Antibody mutations at a proline-rich loop of ribosomal protein uS10c

A proline, the middle one of three in a short loop, marked this site on the small ribosomal subunit protein uS10c. Strands and a helix surrounded it.

Target: MKIRLQIKAYDYRLMNQVCDKICSIVTLTNANLKGPVPLPTRRKIYCVLRSPHVNKDAREHFEIKTYKRLIDIQNSSLQTIDSLKQLNLPAGIDLCVNFI

Starting antibody Fv: VH: EVQLQESGPSLVKPSQTLSLTCSVTGDSVASDPYSWIRKFPGNKLEYMGYIHYEGDTDYHPSLKSRISITRDTSKNQYYLQLNSVTTEDTATYYCASMLDYVWGAGTTVTVSS VL: DIVLTQSPATLSVTPGDSVSLSCRASQSVSSFFHWYQQKSHESPRLLIKYISTRVSGIPSRFSGSGSGTDFTLSINSVETEDFGMYFCQQDYEEFWTFGGGTKLEIK

The two are predicted to dock like this:
């Protein structure tokens, strides 16, 4: 069974911690790991006023980066899938699972 | 097993555009991420950029103004374009699979008048 | 970018010698660290992935070790087919980076 994981995060270090956990699960359950492969980072820039009493030159700029990783798991077992289902994801992580 | 093969000109004049093709067999350009990497004289390797299965790309900042990576999923090929080349772009160019860590045979491109 | 520093630049050995190649990262790359071999007129070939996992078909005389920022490729009893260039590579970040290489050559 082949599984493709897409992992999205707003924190690069948090992303890497989750990737390490997934690598550990794959190794412990004797599955084959491919990746993690980085995917393009999305950036969104927002411009807001900090106060209604300040002129437009006092605007704040916010940047949100979304980091993405791709992991393929080959020769996955029911133990591999069960361990991935039990994985506690911290806040700020989005995991998309595709079965192939 | 995935196999990759580069093709294109071996000689390009300065200020012209370098165009290379990577032909992929044993896997799909539409489903996996692929990259371009070059090796300079003196054995320095540089990761240039990549294209993933949705067609999105990202490029190393040092090349971002000059590089374009595209694909043709019907031919199972992806392409490198490097604009405004100089003699410093002389290198062996490789295409590579990012999931399998498999490289093509490489093609040497010389930039000279 | 994460800088990978390989040492030594050149190793001159006789077949049968055992050698170690070093690669140091400018910051931790976790387990996302790999070794390649490139012989003359060939493309790079993956030897070791994720620090210590030997790729299928790679002889057992090759082994990898290390953690964090310091990594070692060991070749136990070098054979004539082993001469060539060796590169380390990280994919901890979005863009891969490579070491400068170690040339393994016959003495």
């Amino acid at each position: 069974m082949k599984i493709r994981l897409q992992i999205k995060a707003y924190d690069y270090r948090l992303m890497n911690q989750v990737c390490d956990k997934i690598c550990s699960i794959v190794t412990l359950t004797n599955a084959n790991l491919k990746g993690p492969v980085p995917l393009p980072t999305r950036r969104k820039i927002y411009c807001v006023l900090r106060s209604p009493h300040v002129n437009k030159d006092a605007r704040e700029h916010f940047e949100i980066k979304t980091y993405k990783r791709l992991i393929d798991i080959q020769n996955s077992s029911l133990q591999t899938i069960d361990s991935l289902k039990q994985l506690n994801l911290p806040a700020g992580i989005d995991l998309c699972v595709n079965f192939i | 097993e995935v196999q990759l093969q580069e093709s294109g000109p071996s000689l390009v004049k300065p200020s012209q555009t370098l165009s290379l093709t990577c032909s992929v067999t044993g896997d799909s350009v539409a489903s996996d991420p692929y990259s371009w990497i070059r090796k300079f004289p003196g054995n320095k390797l540089e990761y240039m950029g990549y294209i993933h299965y949705e067609g999105d790309t990202d490029y190393h900042p040092s090349l971002k103004s000059r590089i374009s990576i595209t694909r043709d999923t019907s031919k199972n090929q992806y392409y490198l374009q490097l604009n405004s080349v100089t003699t410093e772009d002389t290198a062996t160019y490789y295409c590579a699979s990012m999931l399998d860590y498999v490289w093509g045979a490489g093609t040497t491109v010389t930039v000279s008048s | 970018d994460i800088v990978l520093t390989q040492s030594p630049a050149t190793l001159s050995v006789t077949p049968g010698d055992s050698v170690s190649l070093s690669c140091r990262a400018s910051q931790s790359v976790s387990s996302f660290f790999h070794w390649y071999q490139q012989k003359s007129h060939e493309s790079p070939r993956l030897l070791i992935k994720y620090i210590s996992t030997r790729v299928s078909g790679i002889p057992s005389r090759f082994s990898g070790s290390g953690s964090g920022t310091d990594f070692t490729l060991s070749i136990n009893s070098v054979e004539t087919e082993d001469f060539g260039m060796y590169f380390c590579q990280q994919d901890y970040e979005e863009f891969w980076t490579f070491g400068g290489g170690t040339k393994l050559e016959i003495k």

All structures and outcomes here were computed by a model and remain unverified by experiment. Numbering runs sequentially along each chain, without an antibody scheme. Each variant was compared with the template, the best design up to that point.

1. With heavy-chain Pro33→Gly + Met98→Tyr and light-chain Ser30→Asn introduced, predicted affinity fell sharply. Both heavy-chain residues had rested against target Val37, and light-chain Ser30 had hydrogen-bonded to target Asp20. The model could not place this variant reliably, leaving the cause unresolved.

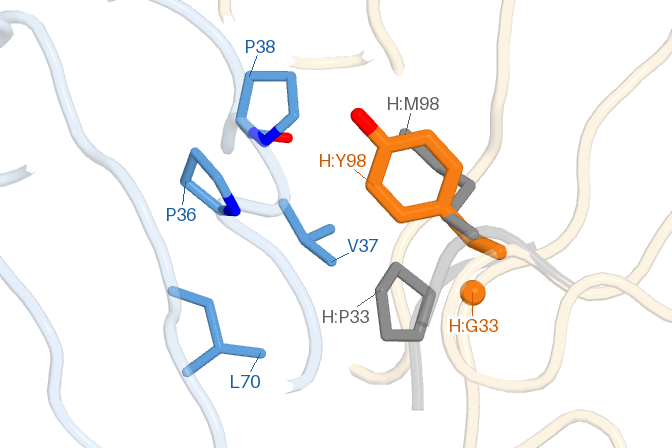
Heavy-chain Met98→Tyr + Pro33→Gly near target Val37 and Pro38, with old side chains gray, new ones orange and target residues blue. Only one of the repeated predictions is pictured each time, with dashes for its possible hydrogen bonds; some don't hold up in repeat predictions, and the text doesn't count them.

2. Once heavy-chain Pro33→Asn and light-chain Tyr50→Arg + Tyr92→Arg were made, the binder was predicted to grip more tightly. Light-chain Arg50 left target Leu33 and Gly35 for a salt bridge with Asp20 on the helix. Light-chain Arg92 kept only a backbone bond to target Arg69, and heavy-chain Asn33 made little contact. The new charge pairing may have helped. This became the template.

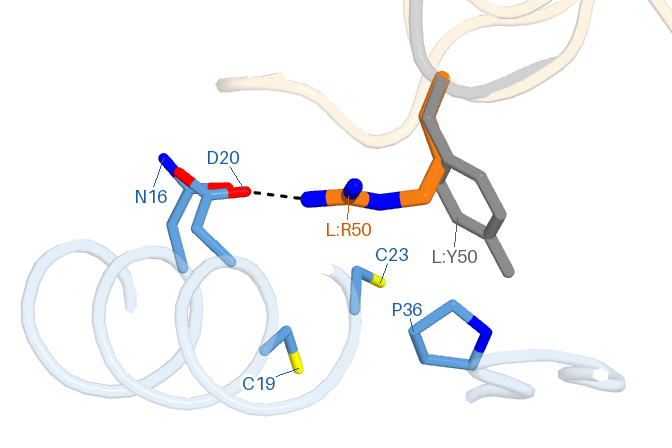
Light-chain Tyr50→Arg near target Asp20 and Cys23, with the old binder laid onto the new pose.

3. Heavy-chain His52→Asp and light-chain Arg50→Tyr rendered the binder stickier in the model. The pose shifted, and the restored light-chain tyrosine again lay against target Leu33 and bonded to the Gly35 backbone. Heavy-chain Asp52 settled on target Leu39 and Pro40, while heavy-chain Asn33 reached the Pro38 backbone. A closer fit along the loop was the likely benefit, and both mutations were kept.

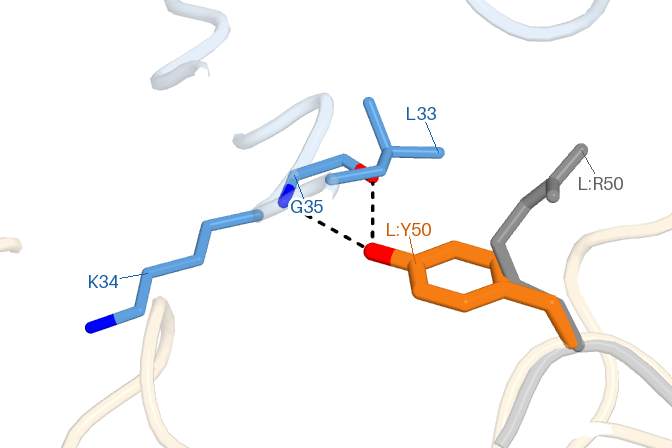
Light-chain Arg50→Tyr beside target Leu33 and Gly35, with the old binder superimposed on the new pose.

4. With heavy-chain Tyr53→Phe and light-chain Arg92→Phe introduced, predicted affinity dropped. Heavy-chain Phe53 lacked the hydroxyl that had bonded to target Gln6. Light-chain Arg92 had by now formed a salt bridge with target Asp20, which phenylalanine traded for packing on Tyr12. Either loss could have mattered, and the template stayed.

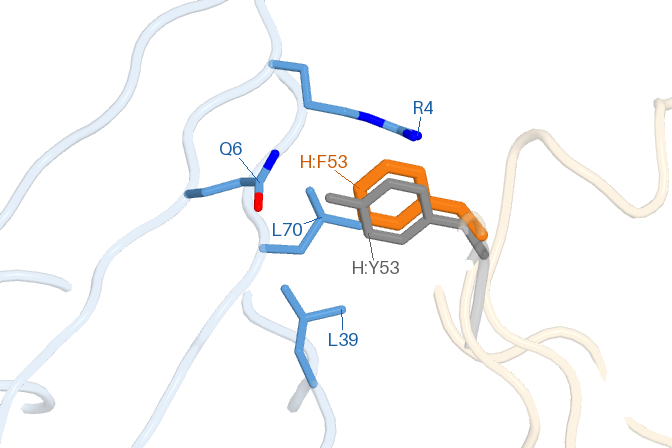
Heavy-chain Tyr53→Phe among target Gln6, Leu39 and Leu70.

5. After heavy-chain Tyr53→Leu + Tyr101→Lys, the modelled grip tightened. Leucine kept the hydrophobic contact with target Leu70 but gave up Gln6 and Leu39, so the Gln6 bond appeared dispensable. Heavy-chain position 101 had no lasting contact either way, while light-chain Lys49 gained a bond to the target Leu33 backbone. These contacts did not clearly explain the gain. This variant became the template.

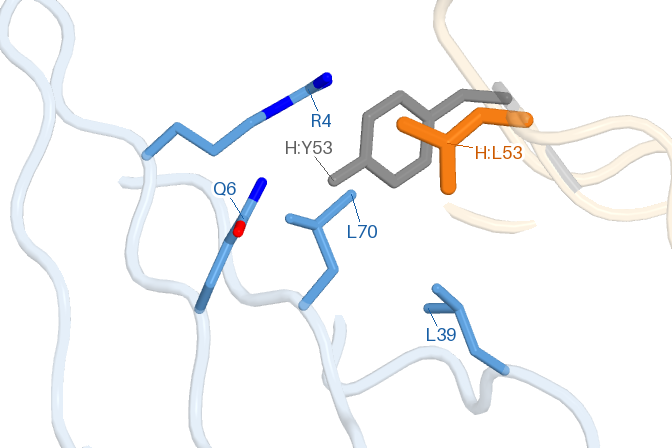
Heavy-chain Tyr53→Leu near target Gln6, Leu39 and Leu70.

6. Heavy-chain Thr57→Ile + Leu99→Ile and light-chain Tyr50→Asp left the binder far less sticky in the model. Heavy-chain Ile99 still lay on target Lys34 and Val37, and heavy-chain position 57 remained peripheral. The short light-chain aspartate lost both target Leu33 and the Gly35 backbone bond, making it the likeliest cause.

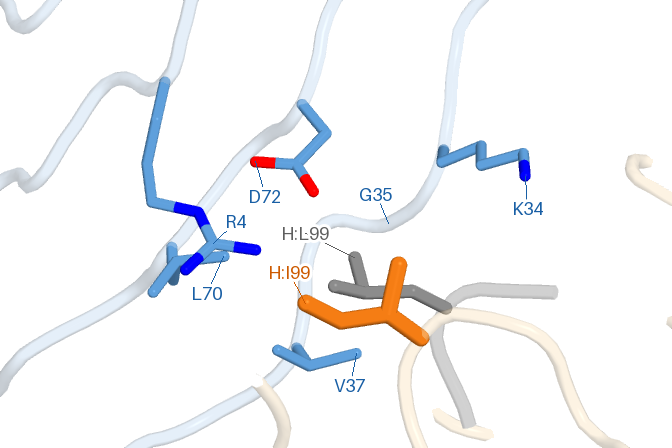
Heavy-chain Leu99→Ile among target Lys34, Val37, Leu70 and Asp72.

7. With heavy-chain Asn33→Pro and light-chain Phe32→Tyr + Glu94→Asp introduced, predicted affinity held steady. Proline could not donate a hydrogen bond to the target Pro38 backbone. Light-chain Tyr32 gained a bond to target Asp20 as light-chain Ser30 lost one, and light-chain Asp94 stayed on target Pro38. Gains and losses may have cancelled, and the template was retained.

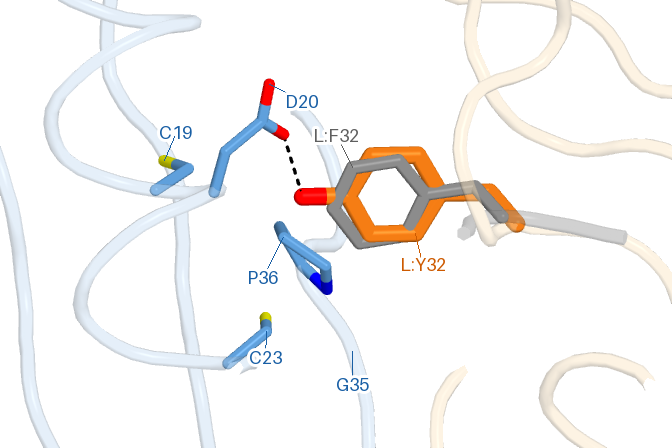
Light-chain Phe32→Tyr beside target Asp20, Cys23 and Pro36.

8. Once heavy-chain Asp100→Glu and light-chain Phe32→Ile were made, the predicted grip loosened. The longer acid preserved the salt bridge with target Lys34, while isoleucine touched target Pro36 but missed Cys23. Light-chain Lys49 also lost its bond to the target Leu33 backbone, perhaps reflecting a small displacement along that strand.

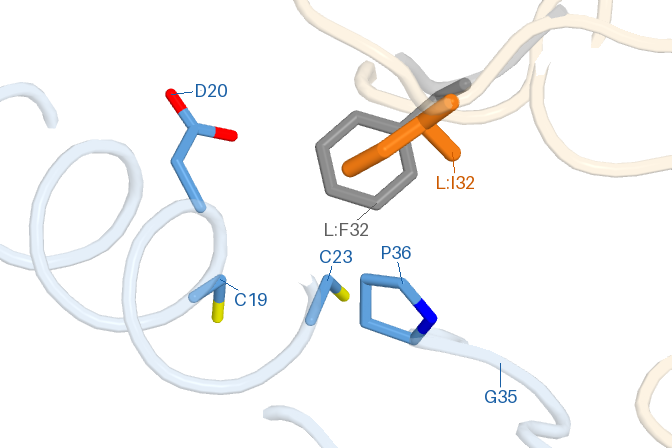
Light-chain Phe32→Ile near target Cys23 and Pro36.

9. Heavy-chain Leu99→Tyr + Asp100→Glu and light-chain Ser30→Arg made the modelled binder much less sticky. Heavy-chain Tyr99 added a bond to target Asp72, heavy-chain Glu100 still paired with Lys34, and light-chain Arg30 paired with Asp20. However, light-chain Lys49 lost its bonds to target Asn32 and Leu33. The larger side chains may have won local contacts at the expense of overall fit.

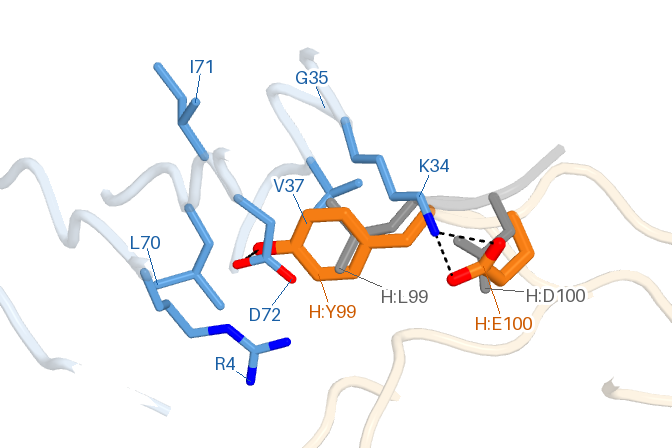
Heavy-chain Leu99→Tyr + Asp100→Glu near target Lys34, Val37 and Asp72.

10. With heavy-chain Tyr50→Phe + Asp56→Glu introduced, predicted affinity was essentially unchanged, and the template stayed. Phenylalanine covered target Pro38 and Pro40 as tyrosine had, suggesting that the hydroxyl contributed little. Glutamate remained on target Pro40 but lost the salt bridge to Arg42, apparently at little cost.

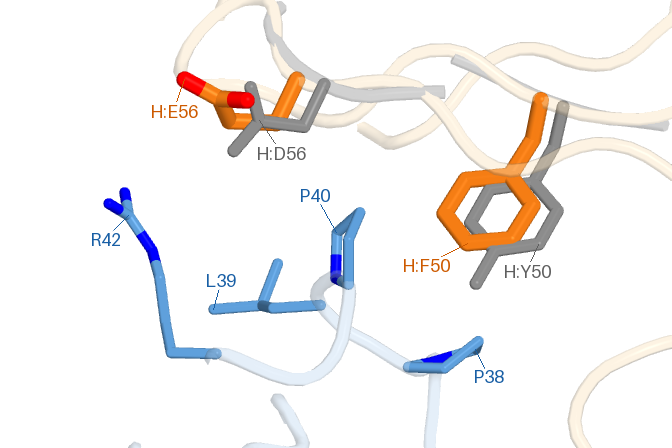
Heavy-chain Tyr50→Phe + Asp56→Glu along target Pro38, Pro40 and Arg42.

11. After heavy-chain Asp58→Asn and light-chain Arg92→Ser, the binder was expected to hold more loosely. Heavy-chain Asn58 only grazed target Pro40. Light-chain Ser92 made a backbone bond to target Tyr12 but abandoned Asn16 and Asp20. Light-chain Ser31 picked up a bond to target Asp20, though a neutral hydroxyl was probably a poor substitute for arginine's charge.

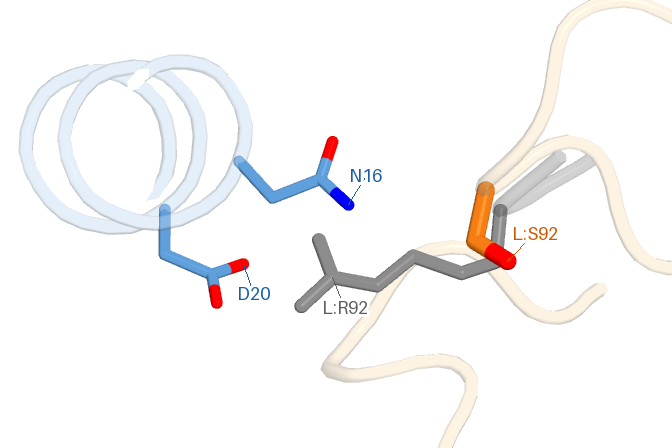
Light-chain Arg92→Ser near target Asn16 and Asp20.

12. Heavy-chain Asp52→Tyr and light-chain Ser30→Ala + Phe32→Ala left predicted stickiness about the same. The alanines surrendered the hydrogen bond to target Asp20 and the packing on Cys23 and Pro36, while heavy-chain Tyr52 spread across target Pro38, Leu39 and Pro40. Either the new ring compensated or those light-chain contacts were minor. The template was unchanged.

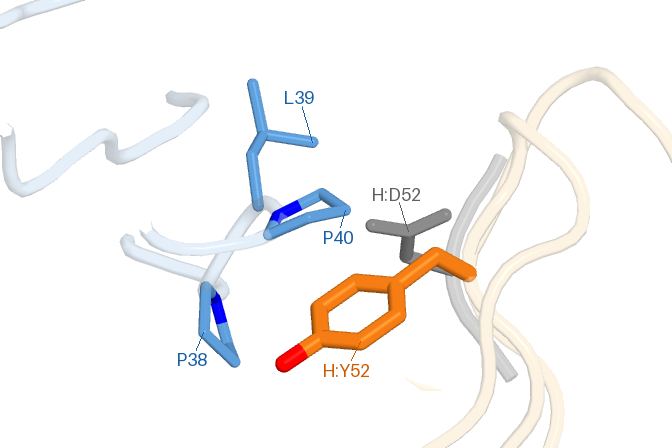
Heavy-chain Asp52→Tyr beside target Pro38, Leu39 and Pro40.

13. With heavy-chain Tyr50→Val + Met98→Leu + Asp100→Glu introduced, computed affinity fell. Heavy-chain Leu98 gained packing on target Val37 and heavy-chain Glu100 kept its Lys34 salt bridge, but valine no longer reached target Pro38 or Pro40. Aromatic faces stack well on proline rings, so removing one plausibly hurt.

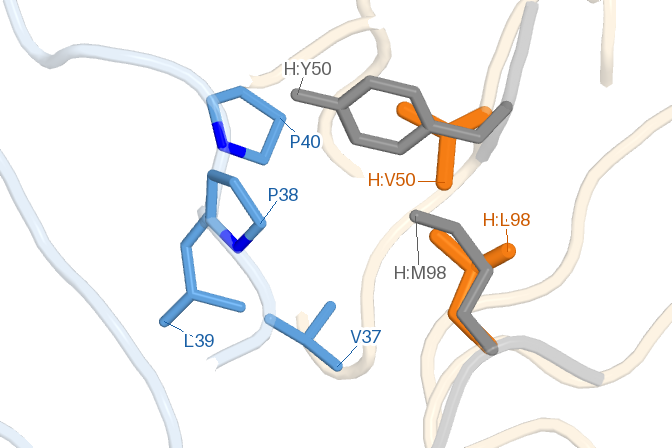
Heavy-chain Tyr50→Val + Met98→Leu near target Val37, Pro38 and Pro40.

14. Once heavy-chain Tyr50→Leu + Asp56→Glu and light-chain Arg92→Tyr were made, the predicted grip was far looser. Leucine touched target Pro40 but not Pro38, and glutamate again lost Arg42. Light-chain Tyr92 bonded to target Asn16 but lacked the Asp20 salt bridge. Since the glutamate had been tolerated in variant 10, the other two mutations were the stronger suspects.

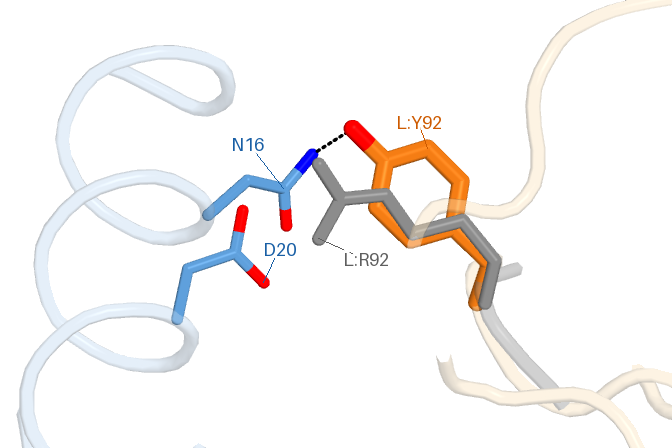
Light-chain Arg92→Tyr near target Asn16 and Asp20.

15. Heavy-chain Tyr50→Leu + Asp56→Tyr and light-chain Ser30→Pro rendered the modelled binder less sticky. Leucine reached both target Pro38 and Pro40 this time, hinting that contact alone did not replace an aromatic face. However, heavy-chain Tyr56 also swapped the salt bridge with target Arg42 for packing, and light-chain Pro30 lost the bond to target Asp20.

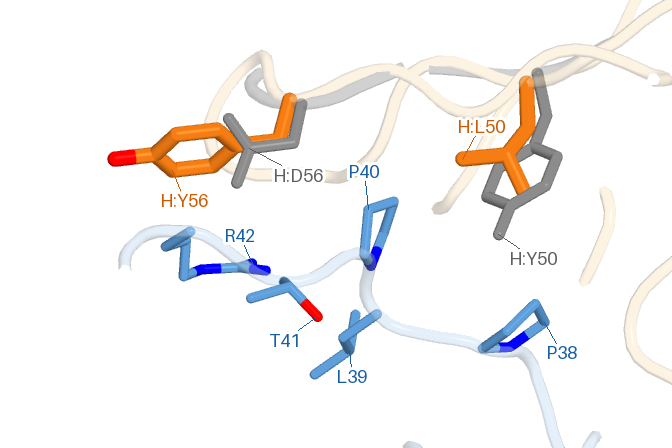
Heavy-chain Tyr50→Leu + Asp56→Tyr along target Pro38, Pro40 and Arg42.

16. With heavy-chain Asn33→Pro + Leu53→Tyr and light-chain Arg92→Tyr introduced, predicted affinity declined. These reversions restored heavy-chain contacts with target Gln6 and Leu39 but removed the Pro38 backbone bond and the Asp20 salt bridge. The proline had been tolerated in variant 7, which pointed tentatively to the two tyrosines.

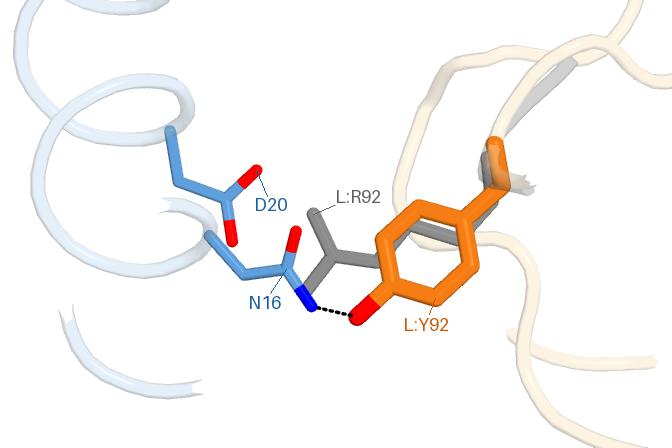
Light-chain Arg92→Tyr beside target Asn16 and Asp20.

Variant 5 was the best design, predicted to bind far better than the start. It carried heavy-chain Pro33→Asn + His52→Asp + Tyr53→Leu + Tyr101→Lys and light-chain Tyr92→Arg.

Final sequences: VH: EVQLQESGPSLVKPSQTLSLTCSVTGDSVASDNYSWIRKFPGNKLEYMGYIDLEGDTDYHPSLKSRISITRDTSKNQYYLQLNSVTTEDTATYYCASMLDKVWGAGTTVTVSS VL: DIVLTQSPATLSVTPGDSVSLSCRASQSVSSFFHWYQQKSHESPRLLIKYISTRVSGIPSRFSGSGSGTDFTLSINSVETEDFGMYFCQQDREEFWTFGGGTKLEIK

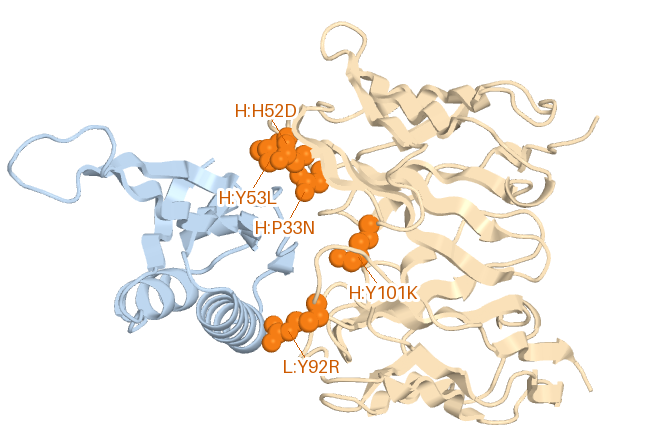
The final complex, with the target pale blue, the binder pale orange and side chains differing from the start as orange spheres.

No mutation was tested alone, so the lessons rest on patterns. Along the target loop, the predictions favored an aromatic ring at heavy-chain 50 over Pro38 and Pro40, with aspartate or tyrosine beside it at heavy-chain 52. They favored leucines at heavy-chain 53, against target Leu70, and heavy-chain 99, against target Lys34 and Val37. Tyrosine suited light-chain 50, where it covered target Leu33 and bonded to the Gly35 backbone.

Around the loop, the predictions favored complementary charges: arginine at light-chain 92 for target Asp20, and aspartate at heavy-chain 100 for target Lys34. They disfavored uncharged replacements for that arginine, glutamate for that aspartate, aliphatic residues at heavy-chain 50 and, on thinner evidence, aspartate at light-chain 50 or a bulky ring at heavy-chain 99.